# Changes to a minibinder against a Nannocystis HAD-IA family hydrolase

Target, a HAD-IA family hydrolase from Nannocystis: MRFDAAIFDYDGVLVELDRSRAASLFHGRSPLPVRALHQRWEAFCADHHGERLIASEMWRAFWEGLGPELRIPEAALAEICAYDYLTLFRRYPDALDAFREARRLGLRIGVLSNSALPRFESPSAPLPVTELADVVRVPARGSAVKPEPAAYLDVARLLGTSPDRCLFFDDEPSFVAAARAAGMRGFLVRRSAGPAGRSGRREGPVGPPGPRPRLGL

Starting binder: MKVKVTKNEDGDYDLDIEYDEDEEDEDDITLTIDDEEDAEAAAEAPRSGELRGLAAIFYLVRRRQ

Modelled complex:
Amino acid sequence: MRFDAAIFDYDGVLVELDRSRAASLFHGRSPLPVRALHQRWEAFCADHHGERLIASEMWRAFWEGLGPELRIPEAALAEICAYDYLTLFRRYPDALDAFREARRLGLRIGVLSNSALPRFESPSAPLPVTELADVVRVPARGSAVKPEPAAYLDVARLLGTSPDRCLFFDDEPSFVAAARAAGMRGFLVRRSAGPAGRSGRREGPVGPPGPRPRLGL
Amino acid sequence: MKVKVTKNEDGDYDLDIEYDEDEEDEDDITLTIDDEEDAEAAAEAPRSGELRGLAAIFYLVRRRQ
């Protein structure tokens, strides 16, 4: 048997931000467009990875800082803070099929994410990875994150295997390069290869691959 | 399903996974790999409509399991 495990990133591989839904939440409430808010959120999460906040606490902390900066009225800010931001994410249609096929082939399933905290344990999570995966590895305080080699070695160890028997899927080129350097078979995932124009047969948004960092630490 | 293999400017291999029919649930996806043997195997893999999107890569794993 050549491989023992398949390891997936979360954002940009299994789930994506639903930009239409995000736009609806912020319409009339924020002077920044969704793309700019997304970038600010990702920077905030990167600065706070390894903190022991639950998803709603991270969301509230972000808006407590940004809301006054953007002069968002208190009532609108309260509505934003009460929103369950995990519902802004949708899983890709093939995410479950990938897990099922990996399982059918006898592969153990890992999720390796730089997201912090229990976003994956929430009932609002768009993909129940804590039920579907054998290992969900997220940063704890002081633990390694991608692209640090120890993050890859650790997830392989938790899966009971070595890097050279792992498939690895991520949409960030530097994270894939680091996985390959650790000995994994790395695949750079690029989403949004669908038609540029509208299709009468598809309804959900098919956005570009998550270009940058993860949401929902 | 078709897998189109192209060697890119970085010396890696782009696997464009496309479907022949207008099926409502089909998504195009590109996977980039650095292994020439796997790229050659992907180019030679039999077509199948069973696996979709990201799952289609497991054809490479299937023949070795």

All structures and binding effects described here are inferred by computation rather than observed in experiments.

## F58I

F58, in the binder's second helix, packs against a broad, mostly nonpolar target surface that includes F8, A98, L105, L167 and F169. The F58I variant is predicted to bind about as well as the running best, here the starting design, and is not kept. The smaller isoleucine reaches only target F8, A98 and F169. New contacts from binder L31, I33 and Y59 may offset the loss.

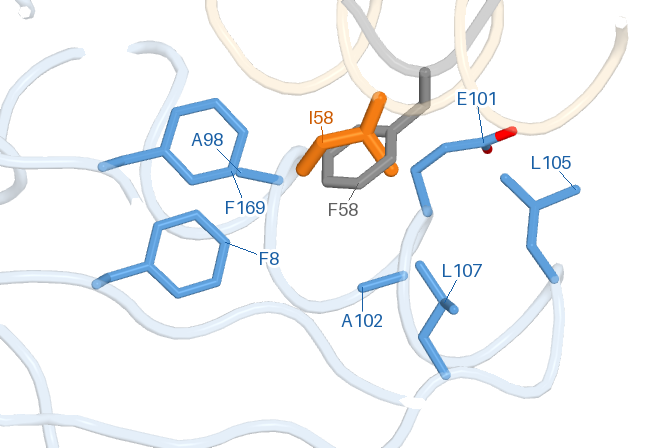
F58I near target F8, A98, L105 and F169, with the old side chain gray, the new one orange and target residues blue. Only one of the repeated predictions is pictured each time, with dashes for its possible hydrogen bonds; the discussion ignores those that don't recur across predictions.

## T32N and I33L

In the binder's third strand, T32 pairs its backbone with target L188 and hydrogen-bonds to R180, while I33 packs against target F187. The binder bearing T32N and I33L is expected to engage the target less tightly than the running best and is dropped. No reliable bound arrangement emerges. Both changes remove β-branched residues, which generally favor strands, but neither can be singled out.

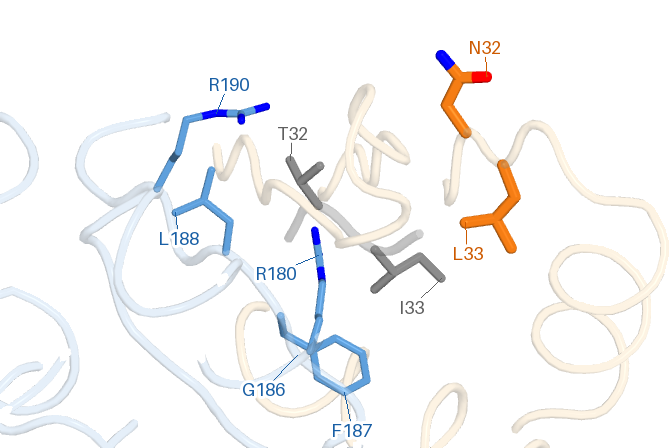
T32N and I33L, laid onto the earlier pose, near target R180, F187 and L188.

## D25Y

Binder D25 lies in a loop and has no consistent contact with the target. When D25Y is modeled, the stability of the complex is essentially unaffected, and aspartate stays. The tyrosine finds no lasting partner either, which probably explains why such a different side chain matters so little.

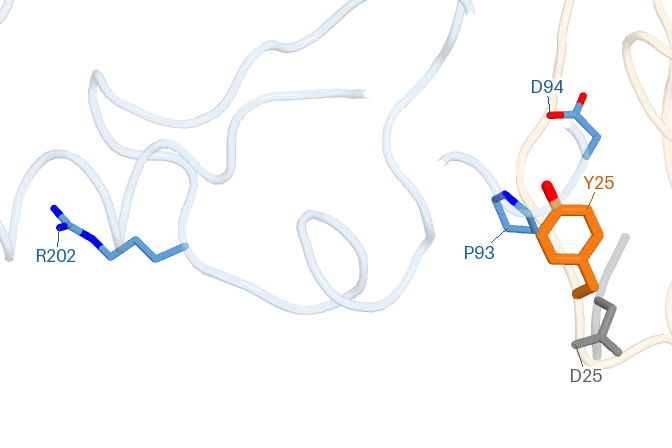
D25Y with target P93, D94 and R202.

## T32D and Q65R

Binder T32 contacts target R180 and L188, and the binder's C-terminal Q65 rests against target M1. With T32D and Q65R, the predicted bond with the target is about as strong as in the running best, which stands. D32 has no stable contact, and R65 only grazes target R2. The binder shifts and loses backbone pairing with target R190, while its D12 and Y13 reach target R180, perhaps in compensation.

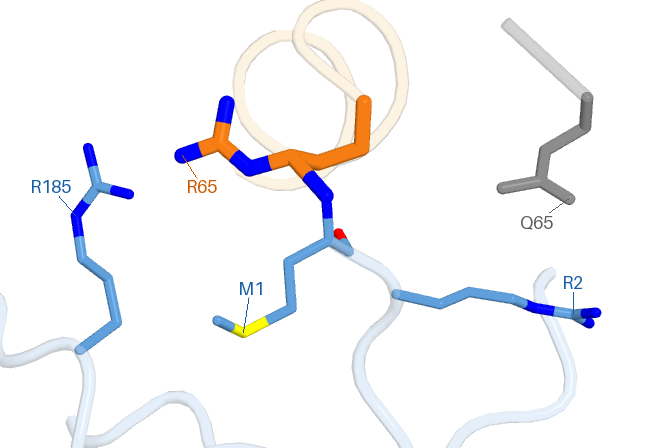
Q65R near target M1, R2 and R185, with the old binder laid onto the new pose.

## L54I

L54, in the binder's second helix, packs against target F8, A98 and F169 and makes a backbone hydrogen bond to D94. Predicted binding improves after L54I, and the variant becomes the running best. Isoleucine keeps these contacts except the one with F8. Its branching may suit this nonpolar patch, although the contacts alone do not explain the gain.

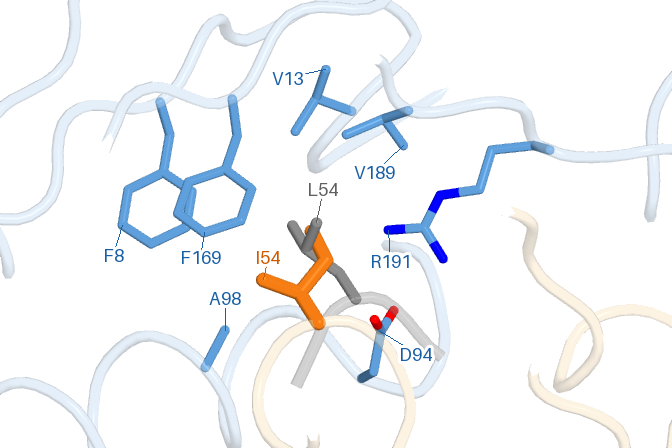
L54I among target F8, D94, A98 and F169.

## T30W

T30, in the binder's third strand, pairs its backbone with target R190 and packs against that residue. If T30W is engineered into this binder, the target is predicted to find it a much tighter partner, so the change is carried forward.

Tryptophan preserves the pairing and extends the packing to target S192. The pose shifts: binder D34 trades its salt bridge with target R180 for one with R185, and binder R52 and I54 reach target D97 and V189, respectively. The broad indole ring suits packing along an arginine, but the repositioning may contribute as much.

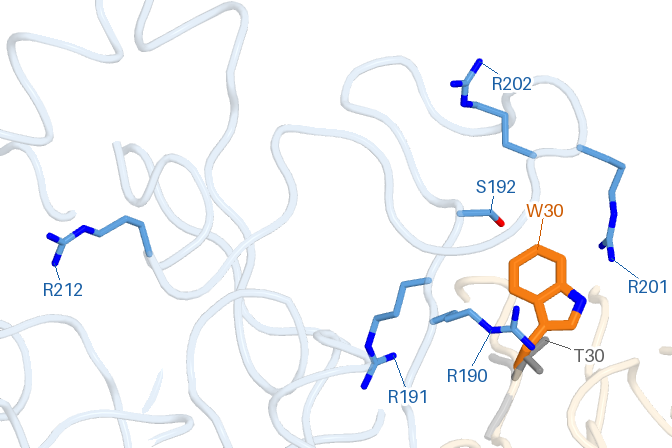
T30W beside target R190, R191 and S192.

## D27E and I57V

The binder's loop residue D27 now forms a salt bridge with target R90 and touches Y92, while I57, in the second helix, packs against target F169 and F187. The variant with D27E and I57V is predicted to be a far worse binder than the running best and is discarded. It adopts a different pose, in which E27 has no steady partner although V57 still meets both phenylalanines. This pair alone cannot show which change is responsible.

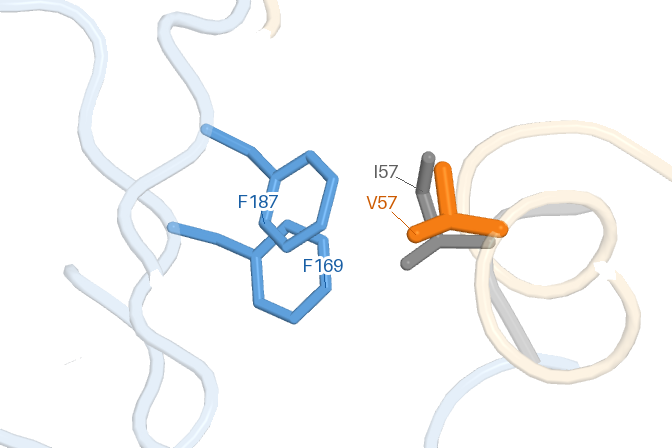
I57V beside target F169 and F187.

## L60F

L60, in the binder's second helix, only brushes target F187. The binder bearing L60F is expected to engage the target far less tightly, and the running best stands. The phenylalanine gains no stable contact, and the binder shifts, losing the salt bridges from its D27 and D34 to target R90 and R185. In this background, the larger ring seems to disturb the pose without adding packing of its own.

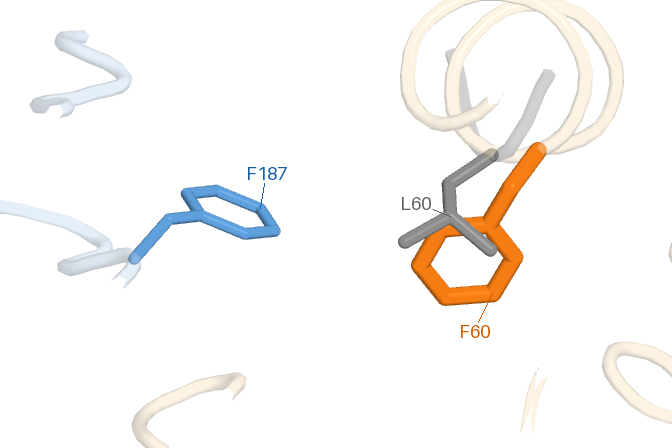
L60F near target F187.

## W30T and F58Y

Binder W30 lies against target R190 and S192, and binder F58 covers the nonpolar surface around target F8 and F169. When W30T and F58Y are modeled together, the complex is destabilized, and neither is kept. T30 loses target S192. Y58 hydrogen-bonds to the backbone of target A98 but no longer reaches A6, F8 or L107. Undoing the earlier T30W gain could account for the decline, so the hydroxyl's effect remains uncertain.

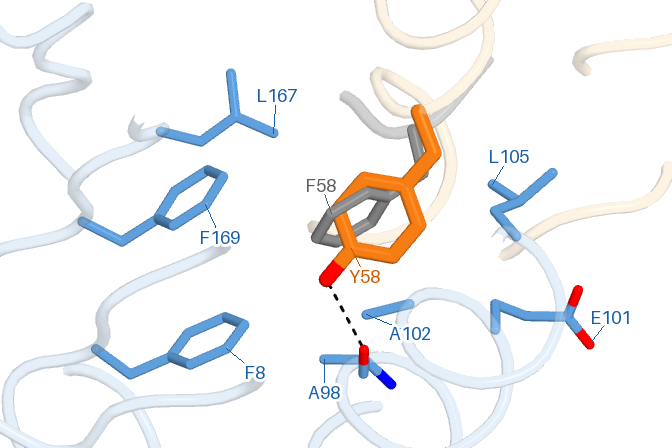
F58Y among target F8, A98, L105 and F169.

## D14E

D14, in the binder's second strand, forms a salt bridge with target R190. In the D14E variant, the computed bond with the target is far weaker than in the running best, so aspartate stays. Glutamate keeps the salt bridge and adds packing against R190, while the pose shifts. The extra methylene may push the binder out of position, but the contacts do not account for so large a loss.

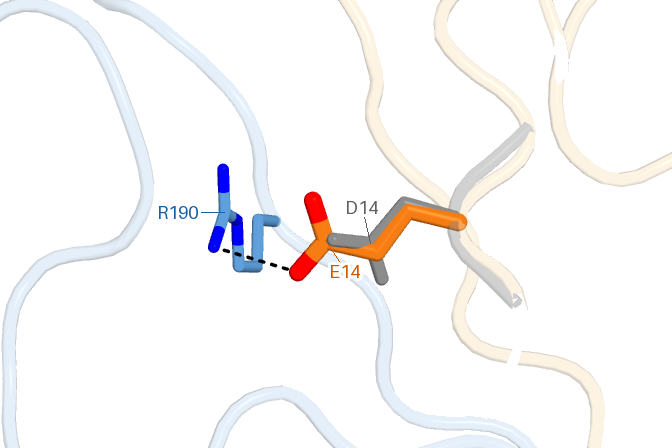
D14E beside target R190.

## I57V and L60F

Binder I57 packs against target F169 and F187, and binder L60, one helical turn away, skims F187. Predicted binding deteriorates sharply after I57V and L60F, and the pair is rejected. No dependable pose is found. Shrinking one side chain evidently does not rescue the enlargement of its neighbor.

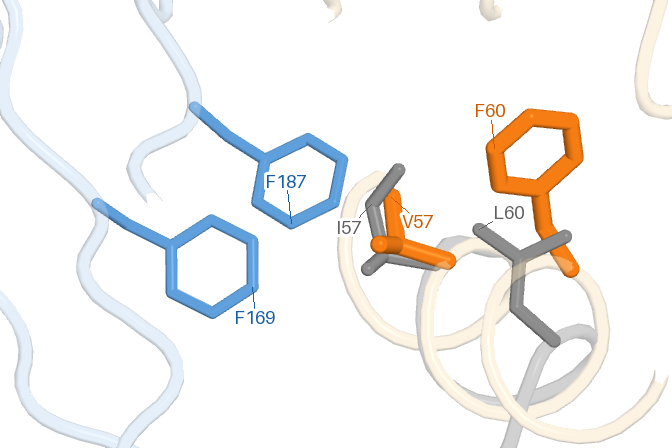
I57V and L60F near target F169 and F187.

## I57V

Here the only change is at binder I57, which spans target F169 and F187. If I57V is introduced, the target is expected to find the binder a far looser partner, so isoleucine is retained. The binder takes a different pose, with valine touching F187 but not F169. All three variants containing I57V fare far worse, suggesting that isoleucine's extra carbon helps seat the helix on these rings.

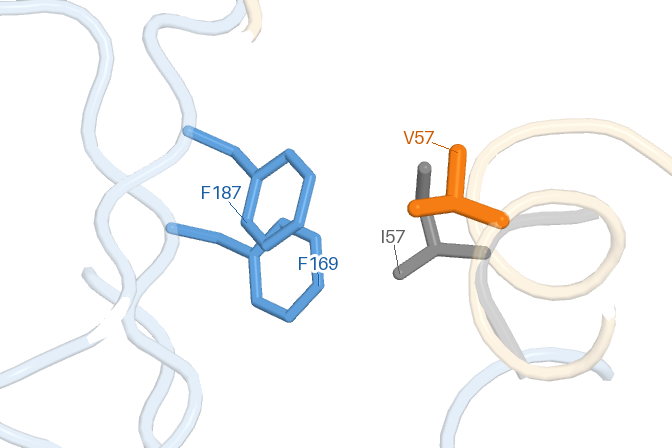
I57V with target F169 and F187.

## D14W and W30Q

Binder D14 and W30 both contact target R190, one through a salt bridge and the other through packing and backbone pairing. The variant with D14W and W30Q is predicted to be about as good a binder as the running best and does not replace it. W14 gives up the salt bridge and packs against target L188, while Q30 keeps the pairing and packing with R190. The changes may offset each other, but neither the salt bridge nor W30 appears indispensable.

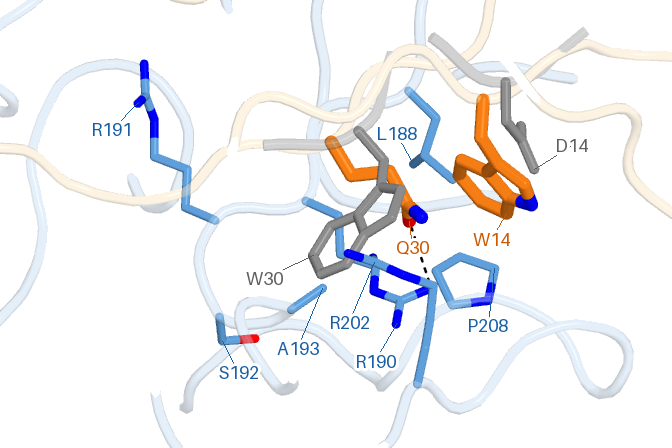
D14W and W30Q near target L188, R190 and S192.

## L51M

L51, in the loop before the binder's second helix, packs against target E101. The binder bearing L51M is predicted to engage the target much less tightly and is set aside. Methionine makes no lasting contact, and the pose is different. Leucine's branched, less flexible side chain may help hold this loop in place.

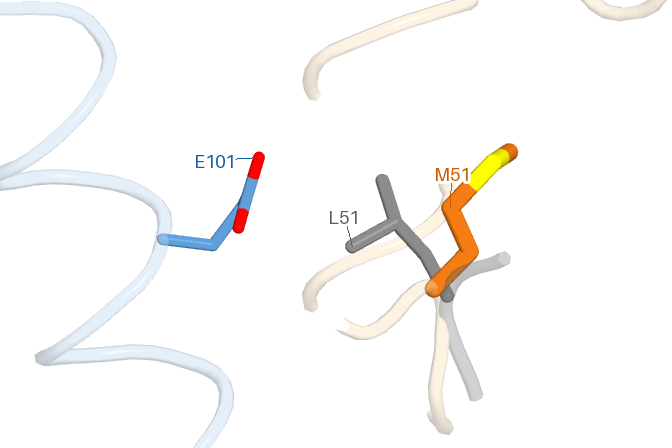
L51M near target E101.

## G53A

Binder G53 directly precedes the second helix and lightly touches target D94. When G53A is modeled, the complex is strongly destabilized, so glycine stays. The variant has no convincing bound pose. The loop may need a backbone conformation that favors glycine, or it may lack room for a methyl group.

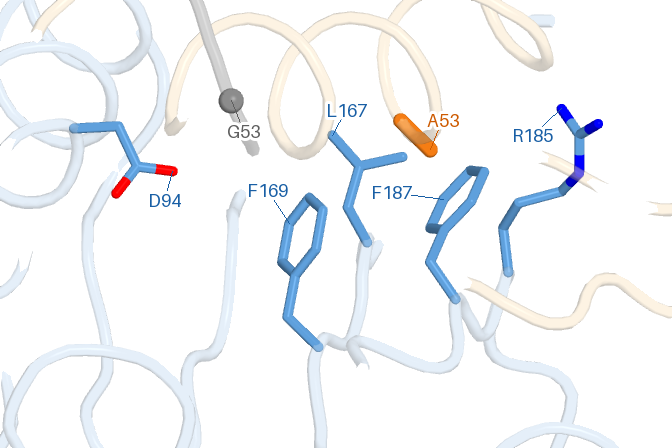
G53A, laid onto the earlier pose, with target D94, F169 and F187.

## I54N and A55V

In the running best, binder I54 packs against target F8, A98 and V189, and binder A55 against target D97 and A98. With I54N and A55V, the predicted bond with the target is far weaker, and both changes are dropped. No reliable pose emerges. Asparagine puts a polar amide on a nonpolar patch, and valine adds bulk while favoring helices less than alanine, so either could be responsible.

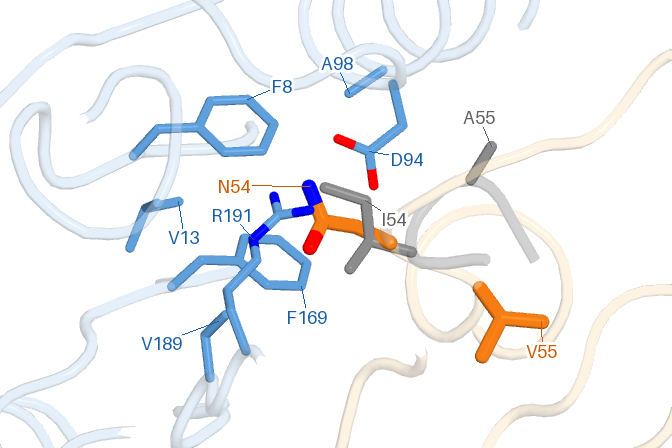
I54N and A55V near target F8, A98, F169 and V189.

## D27E and L60F

Binder D27 bridges to target R90 and touches Y92, while binder L60 makes only marginal contact with target F187. Predicted binding improves after D27E and L60F, and this variant becomes the running best.

E27 keeps the salt bridge with R90 and packs against target P93, and F60 now packs against target R185 and F187. Since L60F alone fares far worse, the changes appear to depend on each other. The longer glutamate may preserve the salt bridge while the ring settles, although D27E is never tested alone.

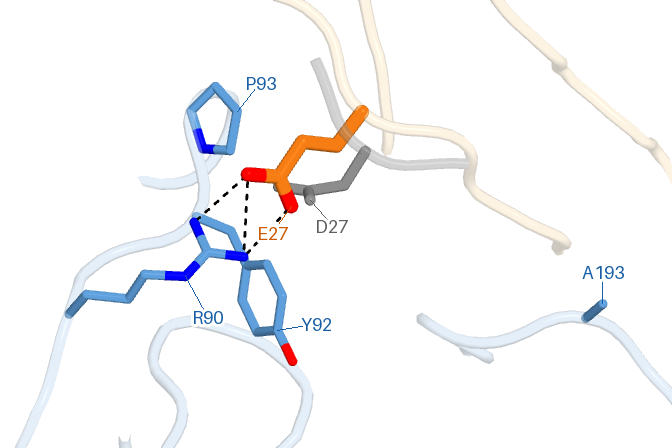
D27E near target R90, Y92 and P93.

## What the target favors

The best design overall carries D27E, T30W, L54I and L60F. It has a confidently modeled interface and is predicted to bind far better than the starting design.

Final binder: MKVKVTKNEDGDYDLDIEYDEDEEDEEDIWLTIDDEEDAEAAAEAPRSGELRGIAAIFYFVRRRQ

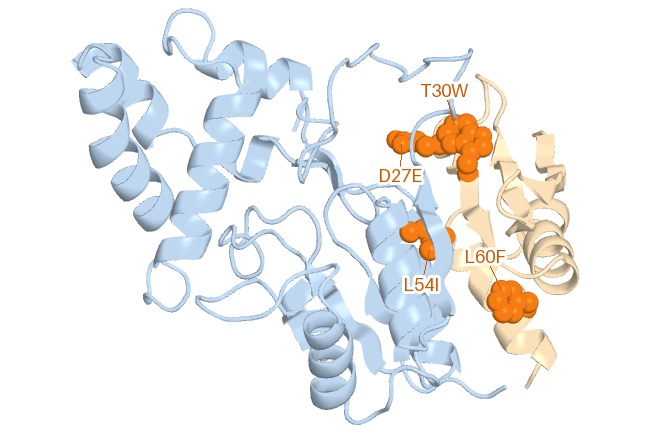
The whole final complex, with the target pale blue, the binder pale orange and side chains that differ from the start as orange spheres.

The predictions favor a binder strand whose positions 30 and 32 pair with the backbone of target R190 and L188. Tryptophan suits position 30, although glutamine is tolerated alongside D14W.

They also favor a nonpolar helical face against target A98, F169 and F187, with isoleucine at binder positions 54 and 57. Binder F58 covers the most surface, though isoleucine performs comparably in the starting design. Phenylalanine at binder position 60 helps only together with E27.

Around this core, binder E27, D12 and the pair D34 and D38 meet target R90, R180 and R185, respectively, while binder R52 and R62 meet target D97 and E101.

The predictions argue against shortening binder I57, lengthening D14 to glutamate, introducing L51M or G53A in the loop, and using the pairs T32N with I33L or I54N with A55V. Even conservative changes can move the whole binder, so each is best judged together with the rest of the sequence.